The target was isoprenyl transferase.

Target sequence: MAAKDISDGAHPAHVAIIMDGNGRWASSRGRLRTAGHHQGSHTVRDIVRECRRSGVSALTLYAFSEQNWERPSHEVSALMELLIEYLVSERTELMDNQIRLRAIGRLNKLPARVLTVLHALERDTAHLHGMTLTLALSYGGQEELADTAAAIAQDVAAGRLAPSDVTQQLLESRLPSAEVGPVDLLIRTGGDQRISNFLLWGVAYAELFFTPKLWPEFDLAELHEAFASFRSRERRFGRVLDAALEPTDANGPTTEPAAPTIQPQEGKHPAPEAP

Starting minibinder sequence: GLEEVREKLRKAKREAKKALNKALDRLERELEELEDALAKGGVSEEDFERVYERIISRASALMRDYDRKKKKLKKKEERLERRERRRRGGHGFF

This is the structural model for those sequences.
Amino acid sequence: MAAKDISDGAHPAHVAIIMDGNGRWASSRGRLRTAGHHQGSHTVRDIVRECRRSGVSALTLYAFSEQNWERPSHEVSALMELLIEYLVSERTELMDNQIRLRAIGRLNKLPARVLTVLHALERDTAHLHGMTLTLALSYGGQEELADTAAAIAQDVAAGRLAPSDVTQQLLESRLPSAEVGPVDLLIRTGGDQRISNFLLWGVAYAELFFTPKLWPEFDLAELHEAFASFRSRERRFGRVLDAALEPTDANGPTTEPAAPTIQPQEGKHPAPEAP
Amino acid sequence: GLEEVREKLRKAKREAKKALNKALDRLERELEELEDALAKGGVSEEDFERVYERIISRASALMRDYDRKKKKLKKKEERLERRERRRRGGHGFF
Repeated sequence: MAAKDISDGAHPAHVAIIMDGNGRWASSRGRLRTAGHHQGSHTVRDIVRECRRSGVSALTLYAFSEQNWERPSHEVSALMELLIEYLVSERTELMDNQIRLRAIGRLNKLPARVLTVLHALERDTAHLHGMTLTLALSYGGQEELADTAAAIAQDVAAGRLAPSDVTQQLLESRLPSAEVGPVDLLIRTGGDQRISNFLLWGVAYAELFFTPKLWPEFDLAELHEAFASFRSRERRFGRVLDAALEPTDANGPTTEPAAPTIQPQEGKHPAPEAP
Repeated sequence: GLEEVREKLRKAKREAKKALNKALDRLERELEELEDALAKGGVSEEDFERVYERIISRASALMRDYDRKKKKLKKKEERLERRERRRRGGHGFF
């Protein structure tokens, strides 16, 4: 029996976080931006641990975007060194808590030392089943979609796929970010209310939680407020469905799993679509 | 006294991390040389993959050894903290 979440209440299976505000946190205290990134790494440790304890199945962190390559070279270098330090220092914690590490993005753009440590840790944790931690590195959602489309086009050109094989399901099966399932809850710290090219496919139906707290100030209480917001949406949604069902019948459109009944358009009006 | 033991533990932690970083720097240089050799046609793709896998295995072994050192130092630190609580006559929970 794997370690059990203390709370059995409804929680998101896949949480994604845009960790913004490290620079502003440091600047407001008269410190260099690198100090903010360092402080933010402590928040990462706390949040990863708490997500695992809470029973989250997948956590995806926007650790370094494709656009972040445009930052000053000294800041990029410092972020890469901090990433290595994090990976090395957290290896035991990941192993002890049954956390599988993955990375997504244009990883070949990362320094060789980062890739070496990252790939070694991915291998060392590949057998762990408690939670998947995904680091989005050199990542952009538009870039991921374009790269996936290009790979599918090559398969079609080579005769390995027919054009008619290119479906929503095929595309999803080829997106690295989609391996761990759709995002249930997207959290963004730092006050901005936008997706910033993160996980464009996966967030299509996610609950969005925006907070003005800067990433170094994001704590377990705020994380659980985000979970509560997710649970609140689930309860409102259920009440709407219950009200719609009471006037007519029990075969409402949304509470059944992909219906076992034979429908003319398999899945066209199945349980997953909410009103 | 106890502070001298704490400083020796801090120094040991710093030296273990420094040794790991130095070893990873060597692996980085080896990978860069391997990548350069592939780009210049000096190694086949099959040989590249074989050597790359060896580099990754070495990095894993280095991190595993570092974890063992960290665990040993953490246990010494925990024993020291317990001694301090007992010596002071505390009513702590441990």

Every structure and every effect on binding described here was a computed estimate, presumably reasonable but never measured.

The first trial made the binder swaps Glu28→Asn + Lys70→Glu. Glu28 had rested against the target's Ala112 and Arg113, and Lys70 had hydrogen-bonded to the target backbone at Ser89. Due to the pair, the predicted interaction was undermined, and the starting design remained the reference, the best design so far. Asn28 kept both neighbours and added a hydrogen bond to target Thr116, but Glu70 found no lasting partner. Binder Leu31 also left Ala112, while binder Lys71 reached target Thr92. The losses perhaps outweighed the gains, though neither swap could be blamed alone.

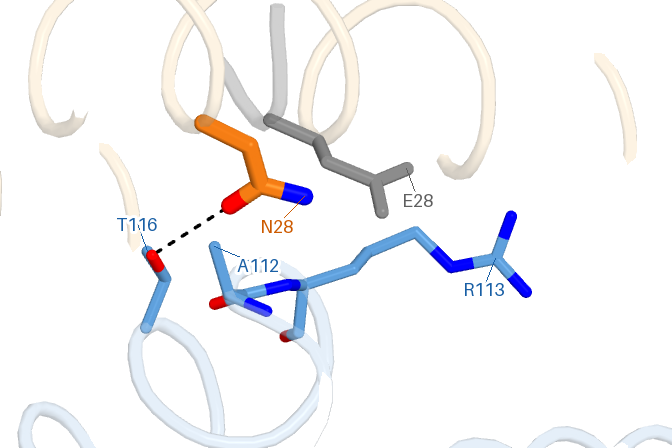
Glu28→Asn, with the old side chain in gray, the new one in orange, and target Ala112, Arg113 and Thr116 in blue. Dashes in these pictures mark polar contacts in a single prediction; some don't hold up in repeat predictions, and the text doesn't count them.

The second trial, Leu24→Asp, replaced a binder leucine that lay against target Val117. According to the prediction, the variant bound far worse than the reference. It could not be placed reliably on the target, probably because burying a carboxylate beside a valine strips away its water without offering a partner in return.

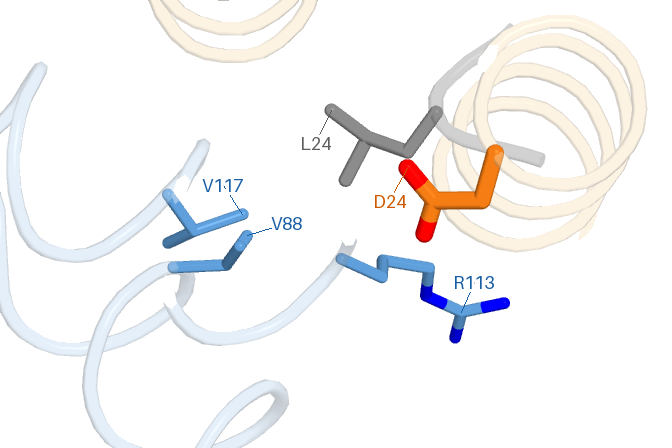
Leu24→Asp, laid onto the reference pose, beside target Val88, Arg113 and Val117.

The third trial made Met63→Trp + Asp67→Trp on the binder's second helix. Met63 had touched target Val117 and Ala120, while Asp67 had formed a salt bridge with target Arg91 and a hydrogen bond with Thr92. The variant's predicted affinity sank far below that of the reference. No dependable binding arrangement emerged. Two indole rings may have been too bulky here, but their effects could not be separated.

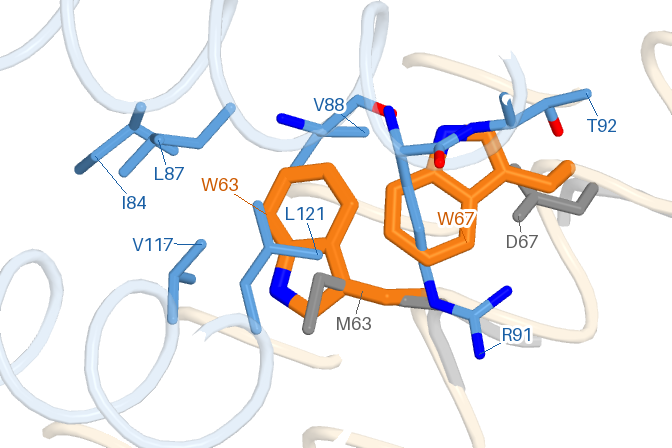
Met63→Trp + Asp67→Trp, laid onto the reference pose, among target Val88, Arg91, Thr92, Val117 and Leu121.

The fourth trial returned to the binder leucine facing target Val117, with Leu24→Trp. The swap was expected to weaken the complex greatly. The binder's placement was again uncertain. Since tryptophan is also hydrophobic, the result suggested that this position had a size limit.

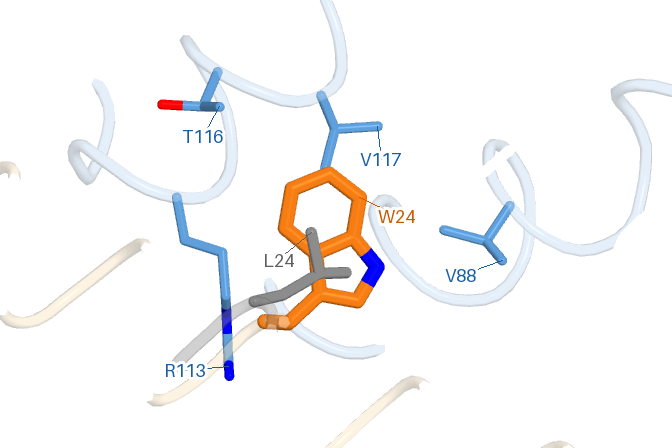
Leu24→Trp beside target Val88, Arg113, Thr116 and Val117.

The fifth trial, Asp67→Gln, changed only the binder aspartate that engaged target Arg91 and Thr92. Its computed effect on binding was strongly unfavorable. There was no trustworthy complex from which to read new contacts. Losing the negative charge beside Arg91 may have mattered in this design, where the binder's own Arg64 also stood near that positive side chain.

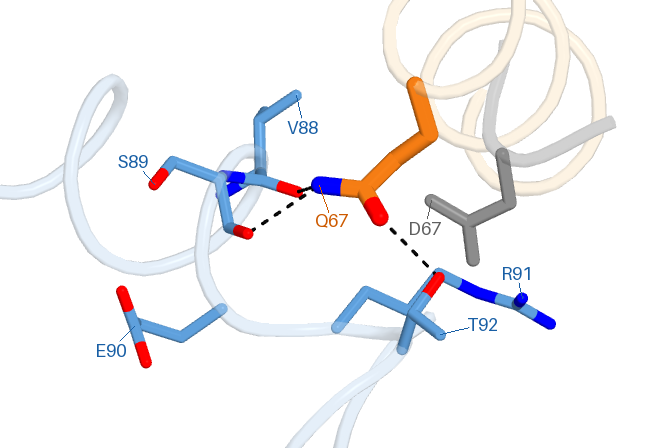
Asp67→Gln beside the target stretch from Val88 to Thr92.

The sixth trial combined Lys17→Glu + Leu24→Tyr. The binder's Lys17 had formed a salt bridge with target Glu85, and its Leu24 had met target Val117. With these swaps, the modelled interaction was severely undermined, so the starting design was still the reference. The variant had no well-defined position on the target. Repulsion between the glutamates, crowding by the tyrosine ring, or both could have been responsible.

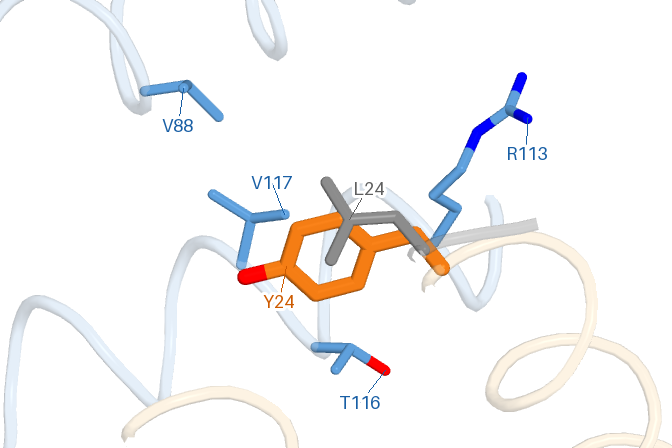
Leu24→Tyr beside target Val88, Arg113, Thr116 and Val117.

The seventh trial, Lys17→Tyr, replaced the binder's salt-bridge partner for target Glu85 with an aromatic residue. The variant was predicted to bind better than the reference and took its place. Tyr17 lay against both Glu85 and target Val88, and binder Met63 shifted from target Val117 to Val88. Covering this nonpolar patch was plausibly worth more than the ion pair, which had to compete with water.

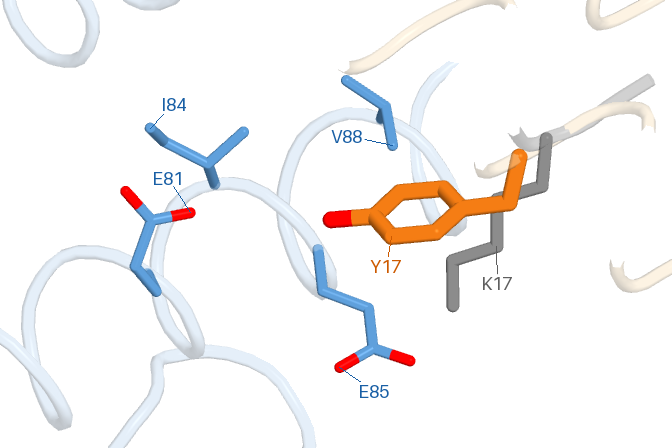
Lys17→Tyr beside target Glu81, Ile84, Glu85 and Val88.

The eighth trial, with Tyr17 now in place, made Leu20→Ala, shortening another binder side chain that touched target Val88. Predicted affinity stayed about level with the reference, and the swap was not kept. Ala20 made no consistent contact with the target, while binder Arg64 settled against target Arg91. Leu20 seemed dispensable, perhaps because Tyr17 and Met63 also covered Val88.

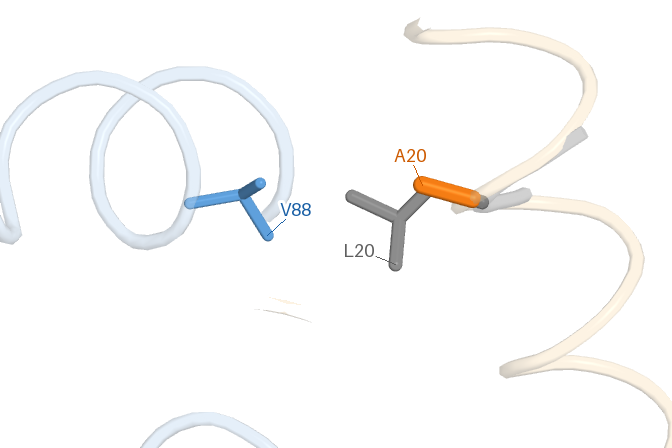
Leu20→Ala beside target Val88.

The ninth trial made Leu31→Phe + Met63→Ile in the binder. Leu31 had touched target Ala112, and Met63 had lain among target Val88, Arg91 and Leu121. The pair was expected to leave the strength of the complex essentially unchanged, and the reference stood. Phe31 stayed on Ala112, and Ile63 traded Leu121 for target Val117. Binder Arg64 and Lys71 gained contact with target Arg91 and Thr92, respectively. One set of hydrophobic contacts had apparently replaced another of similar value.

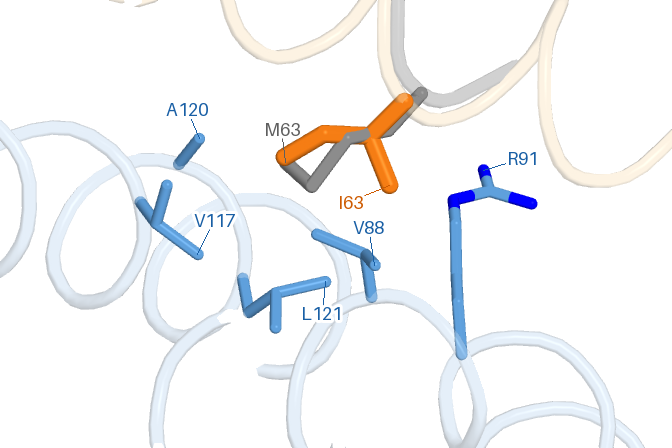
Met63→Ile among target Val88, Arg91, Val117, Ala120 and Leu121.

The tenth trial, Arg64→Lys, altered a binder arginine that sat near the like charge of target Arg91. The predicted effect on binding was negligible, and Arg64 was retained. Lys64 only grazed Arg91. Because the swap preserved the positive charge, it probably changed the local electrostatics little.

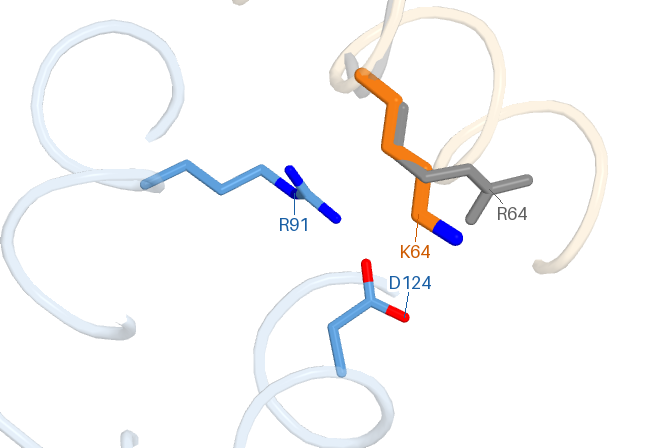
Arg64→Lys beside target Arg91 and Asp124.

The eleventh trial joined the binder swaps Leu24→Asn + Met63→Val. Leu24 had leaned on target Arg113 and Val117, and Met63 on target Val88, Arg91 and Leu121. The modelled strength of the interaction was largely undisturbed, and neither swap was adopted. Asn24 hydrogen-bonded to target Thr116 and the backbone of Arg113, while Val63 kept Val88 and Arg91. Binder Ala59, Arg64 and Lys71 picked up contacts, but binder Ser57 lost a hydrogen bond to target Arg123. Being neutral and close to leucine in size, asparagine may have made up for lost packing through its hydrogen bonds.

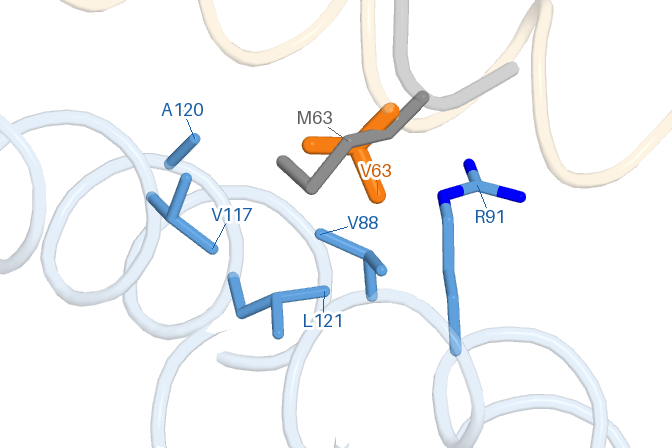
Met63→Val among target Val88, Arg91, Val117, Ala120 and Leu121.

The twelfth trial made Leu31→Val + Ile56→Val. In the binder, Leu31 had met target Ala112, and Ile56 had rested on target Thr116, His119 and Ala120. According to the prediction, this variant bound better than the reference, and both swaps were carried forward. Val31 still touched Ala112, and Val56 kept His119 and Ala120 while exchanging Thr116 for target Arg123. Smaller side chains may have let the helices seat more comfortably, but the contacts did not clearly explain the gain or show which swap supplied it.

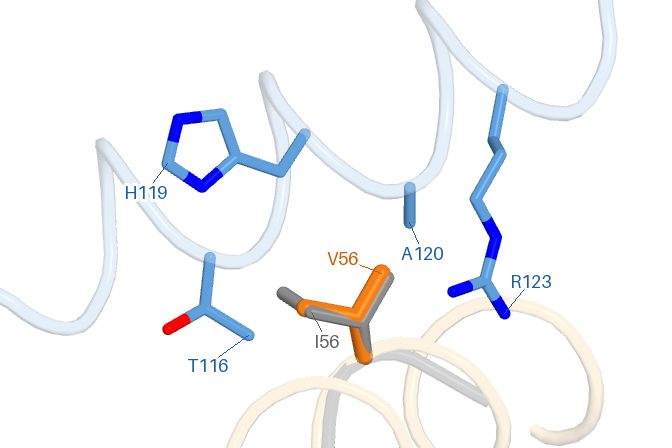
Ile56→Val beside target Thr116, His119, Ala120 and Arg123.

The thirteenth trial made Tyr52→Phe + Met63→Tyr. Binder Tyr52 had both touched and hydrogen-bonded to target His119, and binder Met63 had remained among target Val88, Arg91 and Leu121. The computed affinity fell far below that of the new reference. No reliable complex was obtained. The missing hydroxyl at position 52 could have been the cause, as could a rigid ring in place of the flexible methionine.

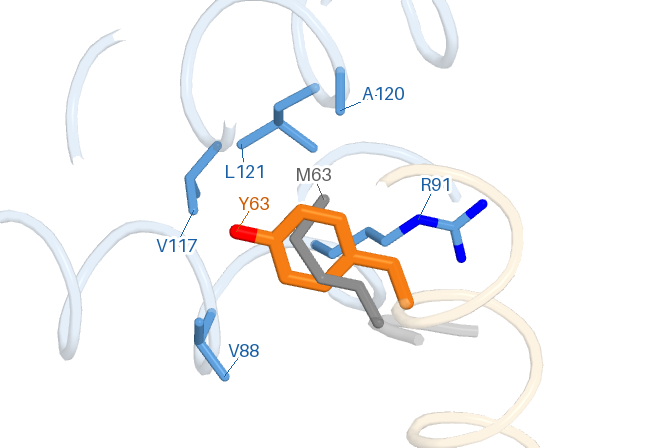
Met63→Tyr among target Val88, Arg91, Val117, Ala120 and Leu121.

The fourteenth trial, Arg64→Val + Asp67→Ala, removed two binder charges near target Arg91: the like-charged arginine and the salt-bridging aspartate. The complex was expected to be about as strong as before, and the reference was kept. Val64 merely brushed Arg91, as Ala67 did target Thr92. Binder Leu24 lost contact with target Arg113, and binder Lys70 lost its hydrogen bond to target Ser89. Removing a repulsion along with an attraction may have balanced out. That would fit the contrast with Asp67→Gln, although that swap had been made in an earlier design.

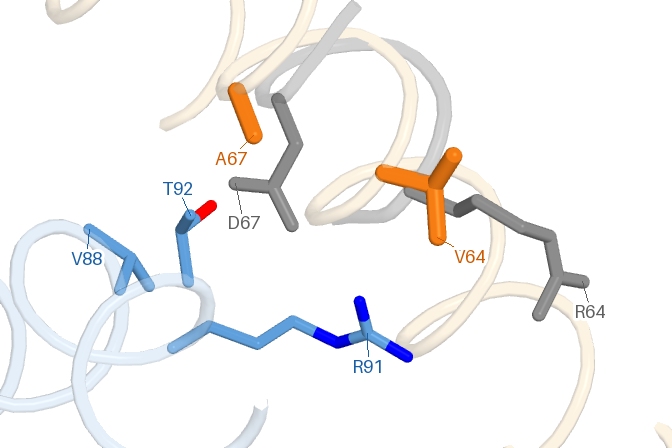
Arg64→Val + Asp67→Ala beside target Val88, Arg91 and Thr92.

The fifteenth trial, Asp67→Glu, lengthened the binder acid that paired with target Arg91. Its predicted effect on binding was roughly neutral, and Asp67 stayed. Glu67 gave up the salt bridge for a hydrogen bond to target Thr92, and binder Leu24 lost its contact with target Arg113. A nearby negative charge with a polar partner apparently served as well as the direct ion pair.

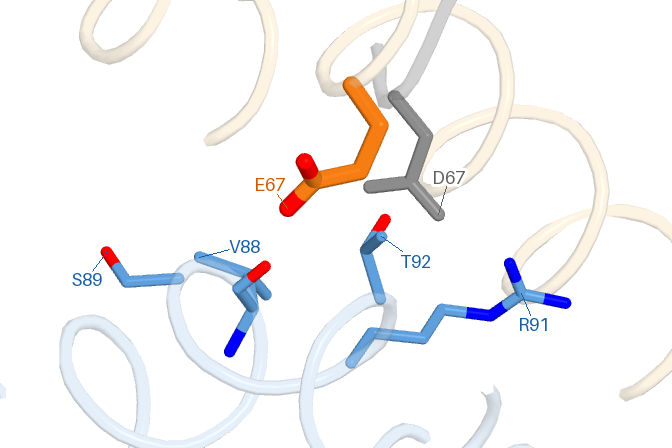
Asp67→Glu beside target Val88, Ser89, Arg91 and Thr92.

The best design overall came from the twelfth trial and carried Lys17→Tyr + Leu31→Val + Ile56→Val. It was predicted to bind far better than the starting design, and its interface was modelled with confidence.

Final sequence: GLEEVREKLRKAKREAYKALNKALDRLEREVEELEDALAKGGVSEEDFERVYERIVSRASALMRDYDRKKKKLKKKEERLERRERRRRGGHGFF

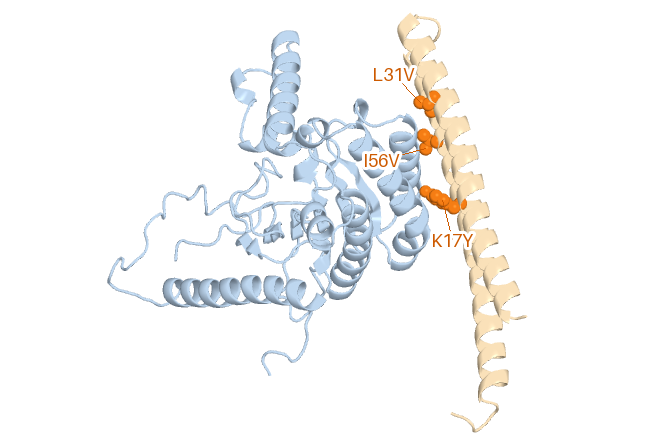
The final complex, with the target in pale blue, the binder in pale orange, and Lys17→Tyr + Leu31→Val + Ile56→Val as orange spheres.

For this target, the predictions favored two binder helices covering the nonpolar surface formed by target Val88, Ala112, Val117, Ala120 and Leu121. On the binder, they preferred tyrosine to lysine at position 17, and favored valines at 31 and 56, which were tested only together. Positions 24 and 63 suited side chains of moderate size: leucine and methionine, or asparagine and valine as a pair. Leu20 could be shortened without evident cost. Around this core, binder Asn21 and Asp25 made polar contacts with target Arg113, while binder Tyr52, Ser57 and Ser60 hydrogen-bonded to target His119, Arg123 and Asp124, respectively, although none of these links was tested alone. Near target Arg91, the predictions accepted either acid at binder position 67, or small neutral residues at both 64 and 67.

They disfavored aspartate or a large aromatic ring at binder position 24, and glutamine at 67 with Arg64 still present. Aromatic rings at binder position 63 also looked best avoided, though less certainly, since each had come with a second swap.